Researcher: A leucine in a loop is the landmark of this site, offering a binder both a nonpolar side chain and a backbone for hydrogen bonding. The target is an SLH domain-containing protein from Bacteroidota, possibly just one domain of it, and the binder is a 93-residue minibinder.

Target: MNKYGLIAIKSTQNFKENYSITEIYSRTAQVIFDSKSSQEKSCPKATYLGLCEEGLVKGIPEGKYTRSIDNKAYAVKAIKILKQTSQTLFSPKELWEQLELGNKSHNSQMDVVLALWENGLIVN

Starting binder: MLEIVYTERGPQILRDSNDREARDIALYVLEHMHNILVRHDLSDEEIEQFGRSGEHQLLKHVPGAKSASIKVTRTPAGGFRLDMVLRHRPRNQ

Predicted structure:
Amino acid sequence: MNKYGLIAIKSTQNFKENYSITEIYSRTAQVIFDSKSSQEKSCPKATYLGLCEEGLVKGIPEGKYTRSIDNKAYAVKAIKILKQTSQTLFSPKELWEQLELGNKSHNSQMDVVLALWENGLIVN
Amino acid sequence: MLEIVYTERGPQILRDSNDREARDIALYVLEHMHNILVRHDLSDEEIEQFGRSGEHQLLKHVPGAKSASIKVTRTPAGGFRLDMVLRHRPRNQ
């Protein structure tokens, strides 16, 4: 299992209202990764927090958790694709390709989206 | 040949090919298919198409894959049973 998908799942499951989701994400990443660079990798973090901002992650309130515009937009579009094509099993790279972003590199954003989707953590 | 049945009780390996990589990929695909089936409300037509999509993932990702079959059936208890047969040639290294 991709570790960024695991962080997203565990952050959602461990969410408590008296802590910000940003704090819970950081603590979860510290448990899963030894290095700070892996813990703070921007693309998957911004993807998760961006979905949380939009109220798309079950149990997580809407808010302002990331400055990212692009990674949030990719995640929201990916969710729309998954809802429209629920009969297709996508790999992360295949879902990324559906966004039609040209030569832009995939950096674990769809691993986060797919982990939440497959575990029933995305708001219907 | 690798043969696995996957239900809410998890995987049962009926026939193992002694290829750990092929087995791990197959278990991953089946687990993720089962998660989607139980959490999203697919029609019978969508379930059939989803089975074909799972077969495509096996053929694409298992090294040396020759054929893949995934049959998805509803159980009387309202869950799902996935019956997988995968024929493949192990990598020669």
């Amino acid at each position: 299992m991709n570790k960024y998908g695991l962080i997203a799942i565990k952050s959602t499951q461990n969410f408590k209202e008296n802590y910000s989701i940003t704090e819970i994400y950081s603590r979860t990443a510290q448990v899963i990764f030894d290095s700070k660079s892996s813990q703070e990798k921007s693309c998957p973090k911004a993807t998760y927090l961006g979905l949380c901002e939009e109220g798309l992650v079950k149990g997580i309130p809407e808010g302002k958790y990331t400055r990212s515009i692009d990674n949030k937009a990719y995640a929201v579009k990916a969710i729309k694709i998954l809802k429209q094509t629920s009969q297709t099993l996508f790999s992360p790279k295949e879902l990324w390709e559906q966004l039609e972003l040209g030569n832009k590199s995939h950096n674990s954003q769809m691993d986060v989206v797919l982990a939440l989707w497959e575990n029933g953590l995305i708001v219907n | 040949m690798l043969e696995i049945v996957y239900t809410e009780r998890g995987p049962q390996i009926l026939r193992d090919s002694n290829d750990r990589e092929a087995r791990d990929i197959a278990l991953y695909v089946l687990e993720h298919m089962h998660n989607i089936l139980v959490r999203h409300d697919l029609s019978d037509e969508e379930i059939e198409q989803f089975g074909r999509s799972g077969e495509h993932q096996l053929l694409k990702h298992v090294p040396g894959a020759k054929s893949a079959s995934i049959k998805v059936t509803r159980t009387p208890a309202g869950g799902f049973r996935l019956d997988m047969v995968l024929r493949h040639r192990p990598r020669n290294q």

How do they meet?

Modeller: Every structure and outcome here comes from computation, not from measurement. The leucine is the target's L89. From the binder's second helix, S53 and Q57 hydrogen-bond to its backbone, F50 lies along its loop, and K60 pairs with target E94. Binder H32, I36 and R39 in the first helix, with H40 just beyond, cover target W117 to G120. This design is our first parent, and a mutant replaces the parent only by ranking better.

Researcher: What does H56->W do to binding?

Modeller: It weakens predicted binding. H56, in the binder's second helix, only grazes target E94. The mutant cannot be placed reliably on the target, so its contacts are unknown, though a bulky indole may fit poorly beside that carboxylate.

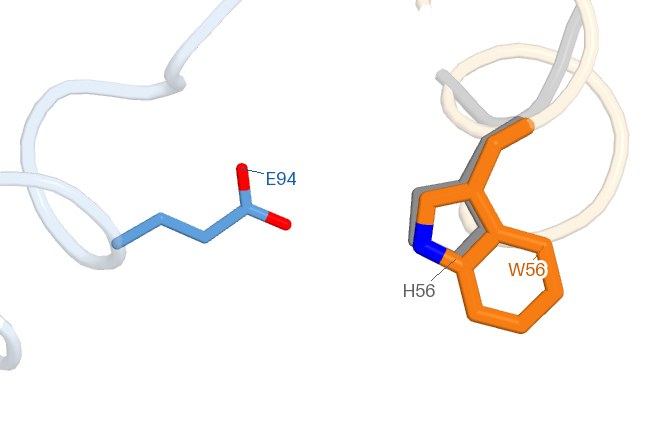
H56->W is shown near target E94, with the old side chain gray, the new one orange and target residues blue. In every panel, a dashed line is a polar contact in that particular model; the description keeps to bonds found in a majority of the models.

Researcher: Does I36->Y/L42->K do anything to binding at all?

Modeller: Yes, it is predicted to weaken it. Binder I36 rests against target E118, while L42, in a loop, skims target S86 and Q87. No dependable complex emerges. Either the larger ring or the new charge could be responsible.

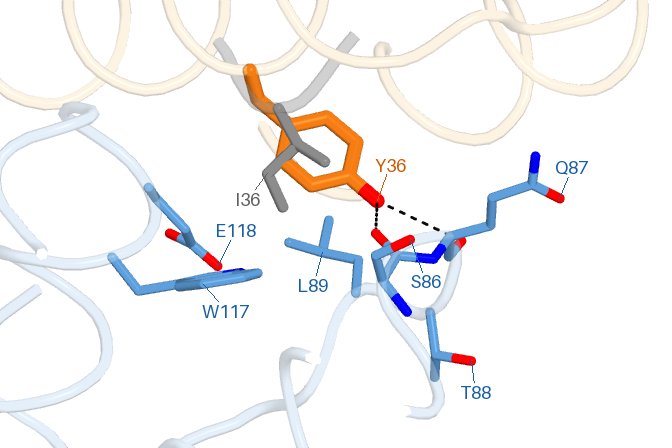
I36->Y is shown with target S86 to L89, W117 and E118.

Researcher: Were the binder to carry S53->Y, how would it fare against the parent?

Modeller: Likely worse. The small serine hydrogen-bonds to the backbone of target L89. The mutant's placement is uncertain, but tyrosine holds its hydroxyl much farther out and probably cannot make that bond without crowding the loop.

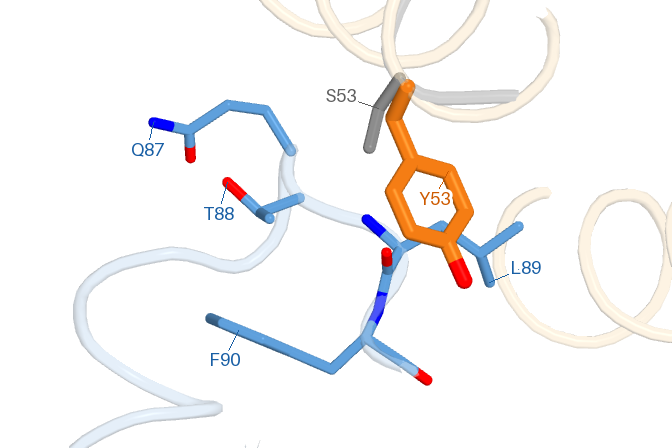
S53->Y is overlaid on the parent's pose beside target Q87, T88, L89 and F90.

Researcher: Describe the change in predicted affinity from H40->M.

Modeller: Predicted affinity falls. From its loop, binder H40 lies against target W117 and hydrogen-bonds to its backbone. The mutant has no trustworthy binding geometry. Methionine offers nonpolar surface, but presumably cannot replace the ring nitrogen's bond.

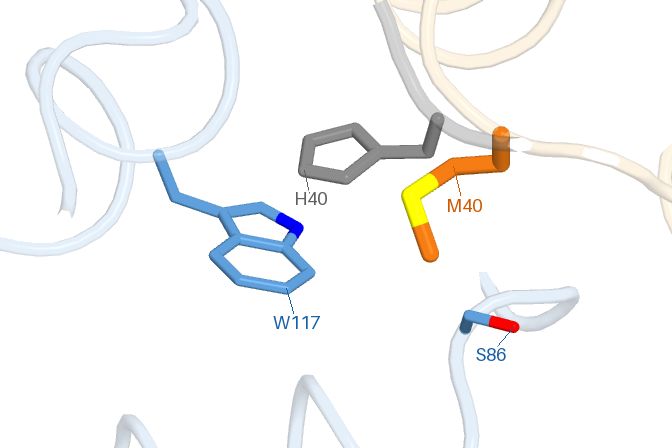
H40->M is shown with target S86 and W117.

Researcher: What does R39->L/F50->K do to binding?

Modeller: It weakens modelled binding. Binder R39 bonds to the backbone of target N119 and also contacts G120, while F50 covers target Q87, T88 and L89. Leucine's side chain cannot hydrogen-bond, and lysine trades an aromatic face for a flexible charge. With the complex unresolved, neither can be singled out.

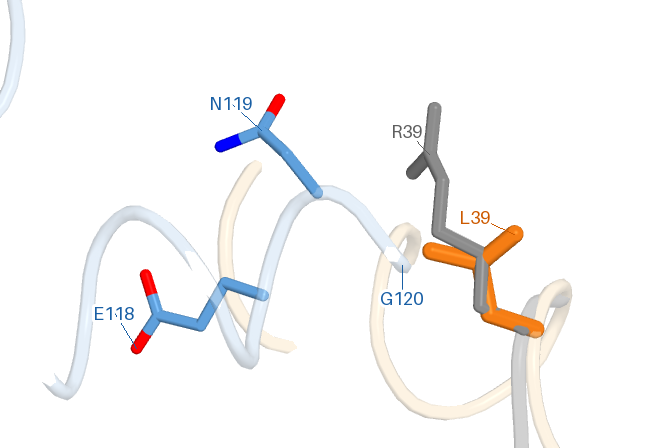
R39->L is overlaid on the parent's pose beside target E118, N119 and G120.

Researcher: Does H40->Y/K60->S affect binding at all?

Modeller: Yes, the prediction is weaker binding. The pair replaces both the histidine bonded to target W117 and the lysine that forms a salt bridge with target E94. The new contacts are unclear. Serine cannot keep a salt bridge, and tyrosine may also fit poorly.

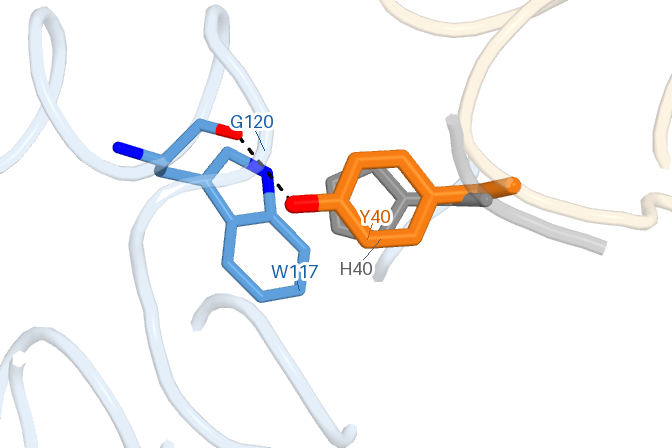
H40->Y is shown with target W117 and G120.

Researcher: How would a binder carrying F50->Y/H61->R compare with the parent?

Modeller: Likely worse. Binder F50 sits against the target's L89 loop, whereas H61, farther along the second helix, only brushes target S91. The mutant settles into no convincing arrangement. An added hydroxyl might be awkward against the loop, but this pair alone cannot show that.

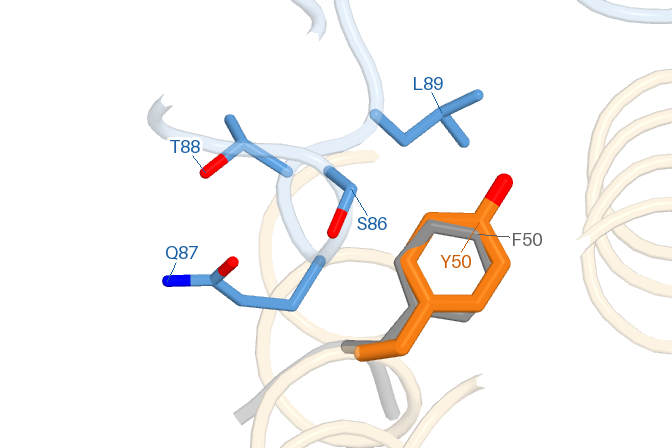
F50->Y is shown with target S86, Q87, T88 and L89.

Researcher: How does predicted affinity change with H40->W?

Modeller: It falls. Histidine's fit against target W117 gives way to an uncertain complex. Tryptophan is aromatic and can donate a hydrogen bond, yet it loses as methionine does. I infer that histidine's compact shape and the placement of its nitrogens both matter.

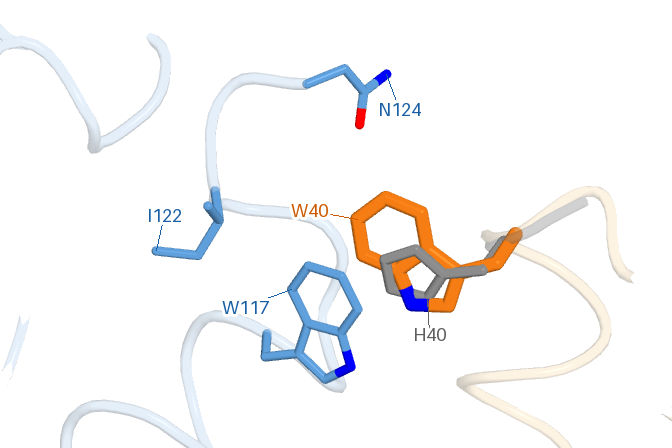
H40->W is overlaid on the parent's pose beside target W117, I122 and N124.

Researcher: What does Q57->N do to binding?

Modeller: It is expected to weaken it. Binder Q57 leans on target L89 and hydrogen-bonds to both that residue's backbone and target E94. Asparagine has the same amide on a chain one carbon shorter. Lost reach is a plausible cause, though there is no reliable mutant structure to check.

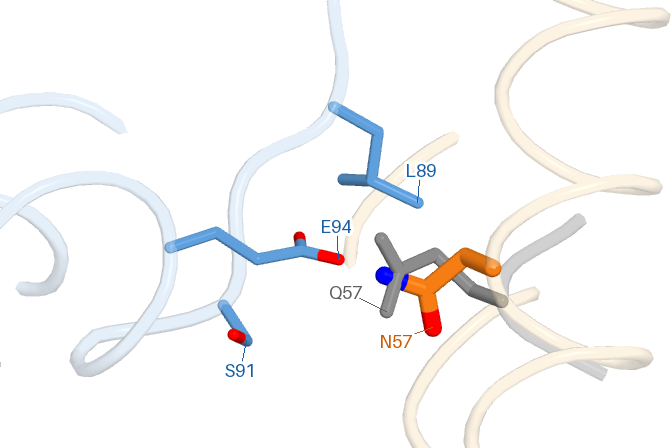
Q57->N is shown with target L89, S91 and E94.

Researcher: Does H61->R alone do anything to binding?

Modeller: Not really, it is predicted to be neutral, so the starting design remains the parent. Arginine brushes target S91 as lightly as histidine does. That points to F50->Y as the likelier liability in their earlier pairing.

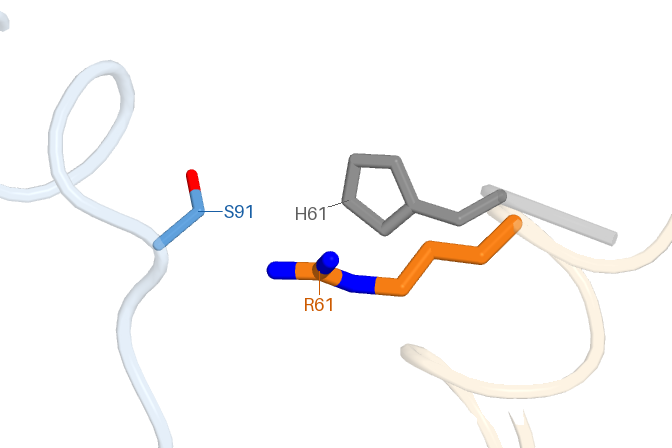
H61->R is shown with target S91.

Researcher: Were the binder to carry R39->N, how would it fare?

Modeller: Likely far better, and this mutant becomes the parent. At the end of the first helix, asparagine keeps the contact with target N119 and G120, but hydrogen-bonds to the backbone of E118 instead of N119. A short amide may suit this close approach, with less flexibility to lose than arginine.

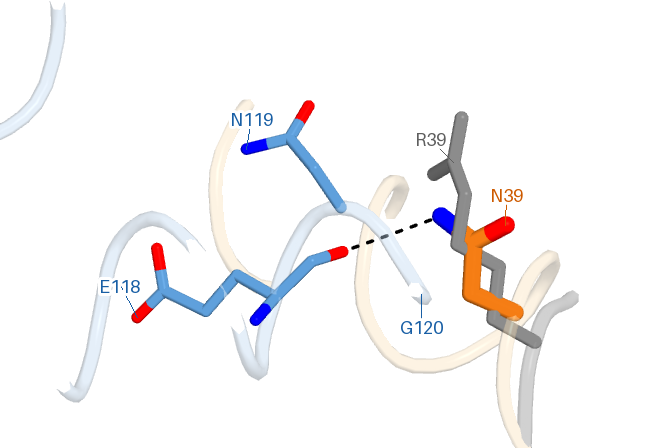
R39->N is shown with target E118, N119 and G120.

Researcher: Describe the change in predicted affinity from E46->Q/H56->R.

Modeller: It rises, and both mutations join N39 in the parent. Both sit in the second helix. Residue 46 meets target Q87 before and after, and residue 56 has no lasting target contact in either design, so the contacts don't explain the gain. The binder becomes more positive, which might suit a site containing E94 and E118, but neither mutation can take the credit alone.

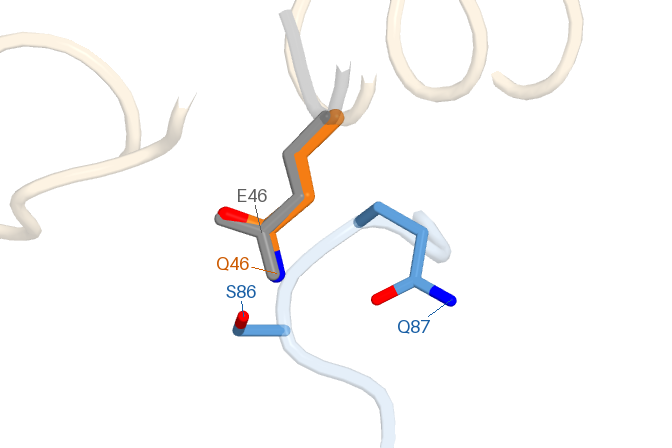
E46->Q is shown with target S86 and Q87.

Researcher: What does H32->R do to binding?

Modeller: It greatly strengthens predicted binding and is carried forward. In the first helix, H32 touches and hydrogen-bonds to target E118. Arginine forms a salt bridge with E118, lies against target L89 and bonds to the backbone of target F90. Its length and charged tip appear to tie the site's helix and loop together. Binder Y28 also gains contact with target M1.

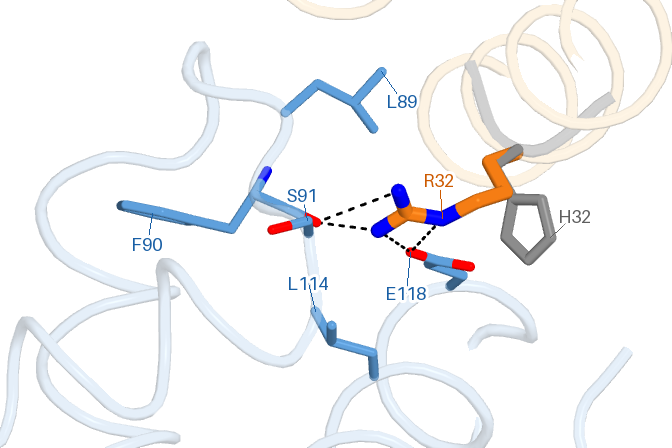
H32->R is shown with target L89, F90, S91, L114 and E118.

Researcher: Does R32->A/F50->R do anything to binding?

Modeller: Yes, it sharply weakens it in the prediction, leaving no credible placement. Alanine cannot reproduce R32's links to target E118 and F90, and arginine at 50 puts a charge where a phenyl ring covers the target loop. Both could hurt, in unknown shares.

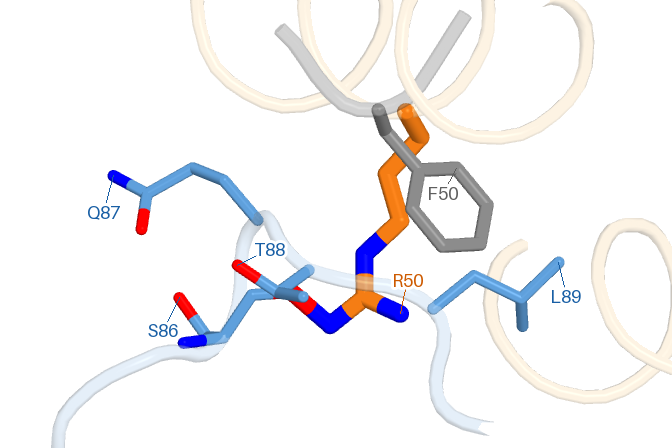
F50->R is shown with target S86, Q87, T88 and L89.

Researcher: How would G51->A fare relative to the parent?

Modeller: Likely on par, and it is not kept. Neither glycine nor alanine at this second-helix position makes a persistent target contact. Alanine generally favors helices, but no benefit shows here.

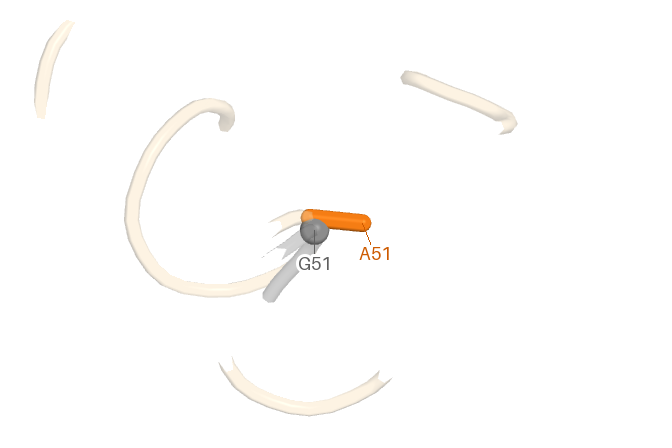
G51->A is shown with no target residue close enough to draw.

Researcher: What happens to predicted affinity with S53->I?

Modeller: It falls steeply. In this parent, S53 nestles against target T88 and L89 and bonds to the L89 backbone. Isoleucine touches Q87 and L89 but lacks that bond. Binder Q57 also loses its hydrogen bonds to L89 and E94, and binder Q49 leaves Q87. Together with the tyrosine result, this suggests the position needs a small polar side chain.

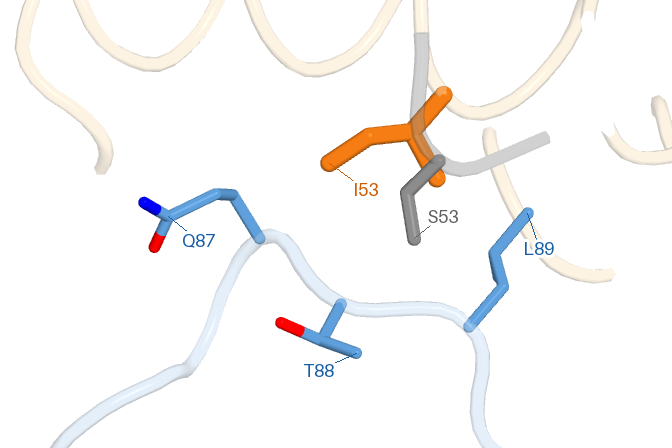
S53->I is shown with target Q87, T88 and L89.

Researcher: What does G54->V/K60->Y do to binding?

Modeller: It weakens computed binding greatly. In the second helix, valine presses against target L89, which glycine hardly reaches, while tyrosine gives up the salt bridge to target E94 and finds no stable partner. Binder M33, Q46 and S53 lose contact with target L89, Q87 and T88, respectively. Valine may wedge the surfaces apart, but its effect cannot be separated from the lost charge pair.

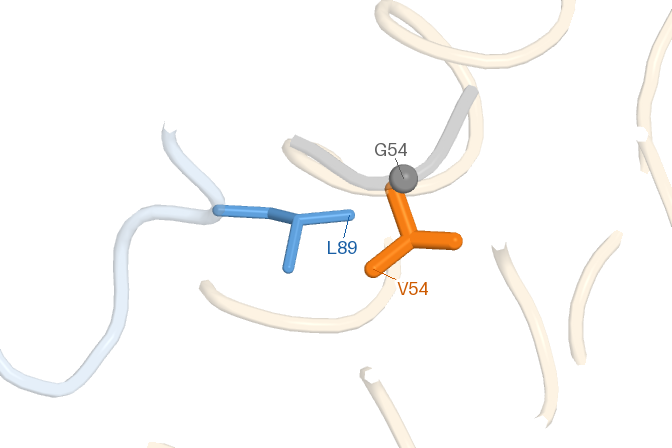
G54->V is shown with target L89.

Researcher: Does Q49->R change binding at all?

Modeller: Not really, predicted binding holds steady and the parent stays. Either side chain reaches from the second helix to rest against target Q87, and the added charge gains no salt bridge. Positive charge evidently does not help everywhere.

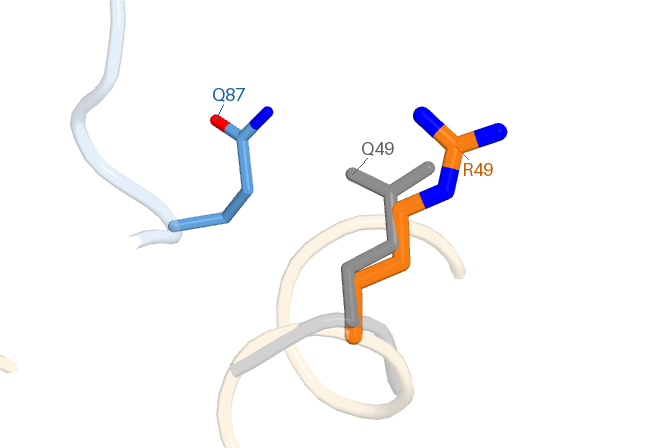
Q49->R is shown with target Q87.

Researcher: Which design ranks best overall?

Modeller: The one carrying H32->R/R39->N/E46->Q/H56->R. It ranks far above the start, and its interface is predicted with confidence.

Final binder: MLEIVYTERGPQILRDSNDREARDIALYVLERMHNILVNHDLSDEQIEQFGRSGERQLLKHVPGAKSASIKVTRTPAGGFRLDMVLRHRPRNQ

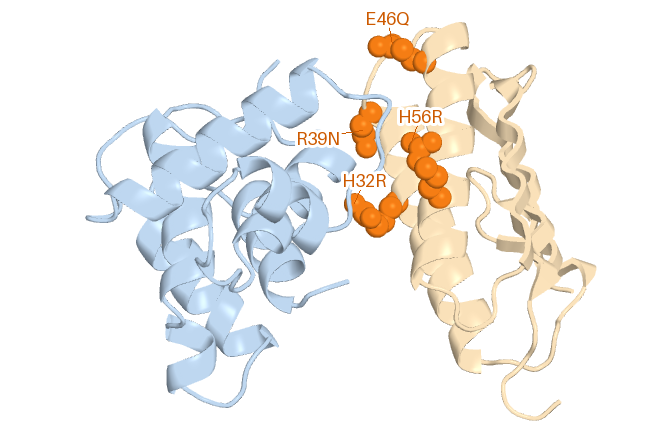
The whole final complex is shown with the target pale blue, the binder pale orange and the side chains that differ from the start as orange spheres.

Researcher: What does this target want from a binder?

Modeller: The predictions favor hydrogen bonds to the target's backbone, backed by well-placed positive charges. On the binder's first helix, that means a long arginine at 32, spanning target E118 and the L89 loop, and a short asparagine at 39 for the E118 backbone. Histidine at 40 suits target W117 better than the replacements tried.

On the second helix, they favor phenylalanine at 50 against the target loop, a small serine at 53 for the L89 backbone, and glutamine at 57, long enough to join L89 and E94. Lysine at 60 pairs with E94, although the evidence at 50 and 60 comes from double mutants. Binder Q46 and R56 are favored as a pair, while 49, 51 and 61 tolerate the single mutations tried.

The predictions argue against bulk at binder position 53 and possibly 54, tryptophan at 40 or 56, a shorter amide at 57, and probably charge or a hydroxyl at 50. Above all, avoid trading a backbone hydrogen bond for nonpolar contact.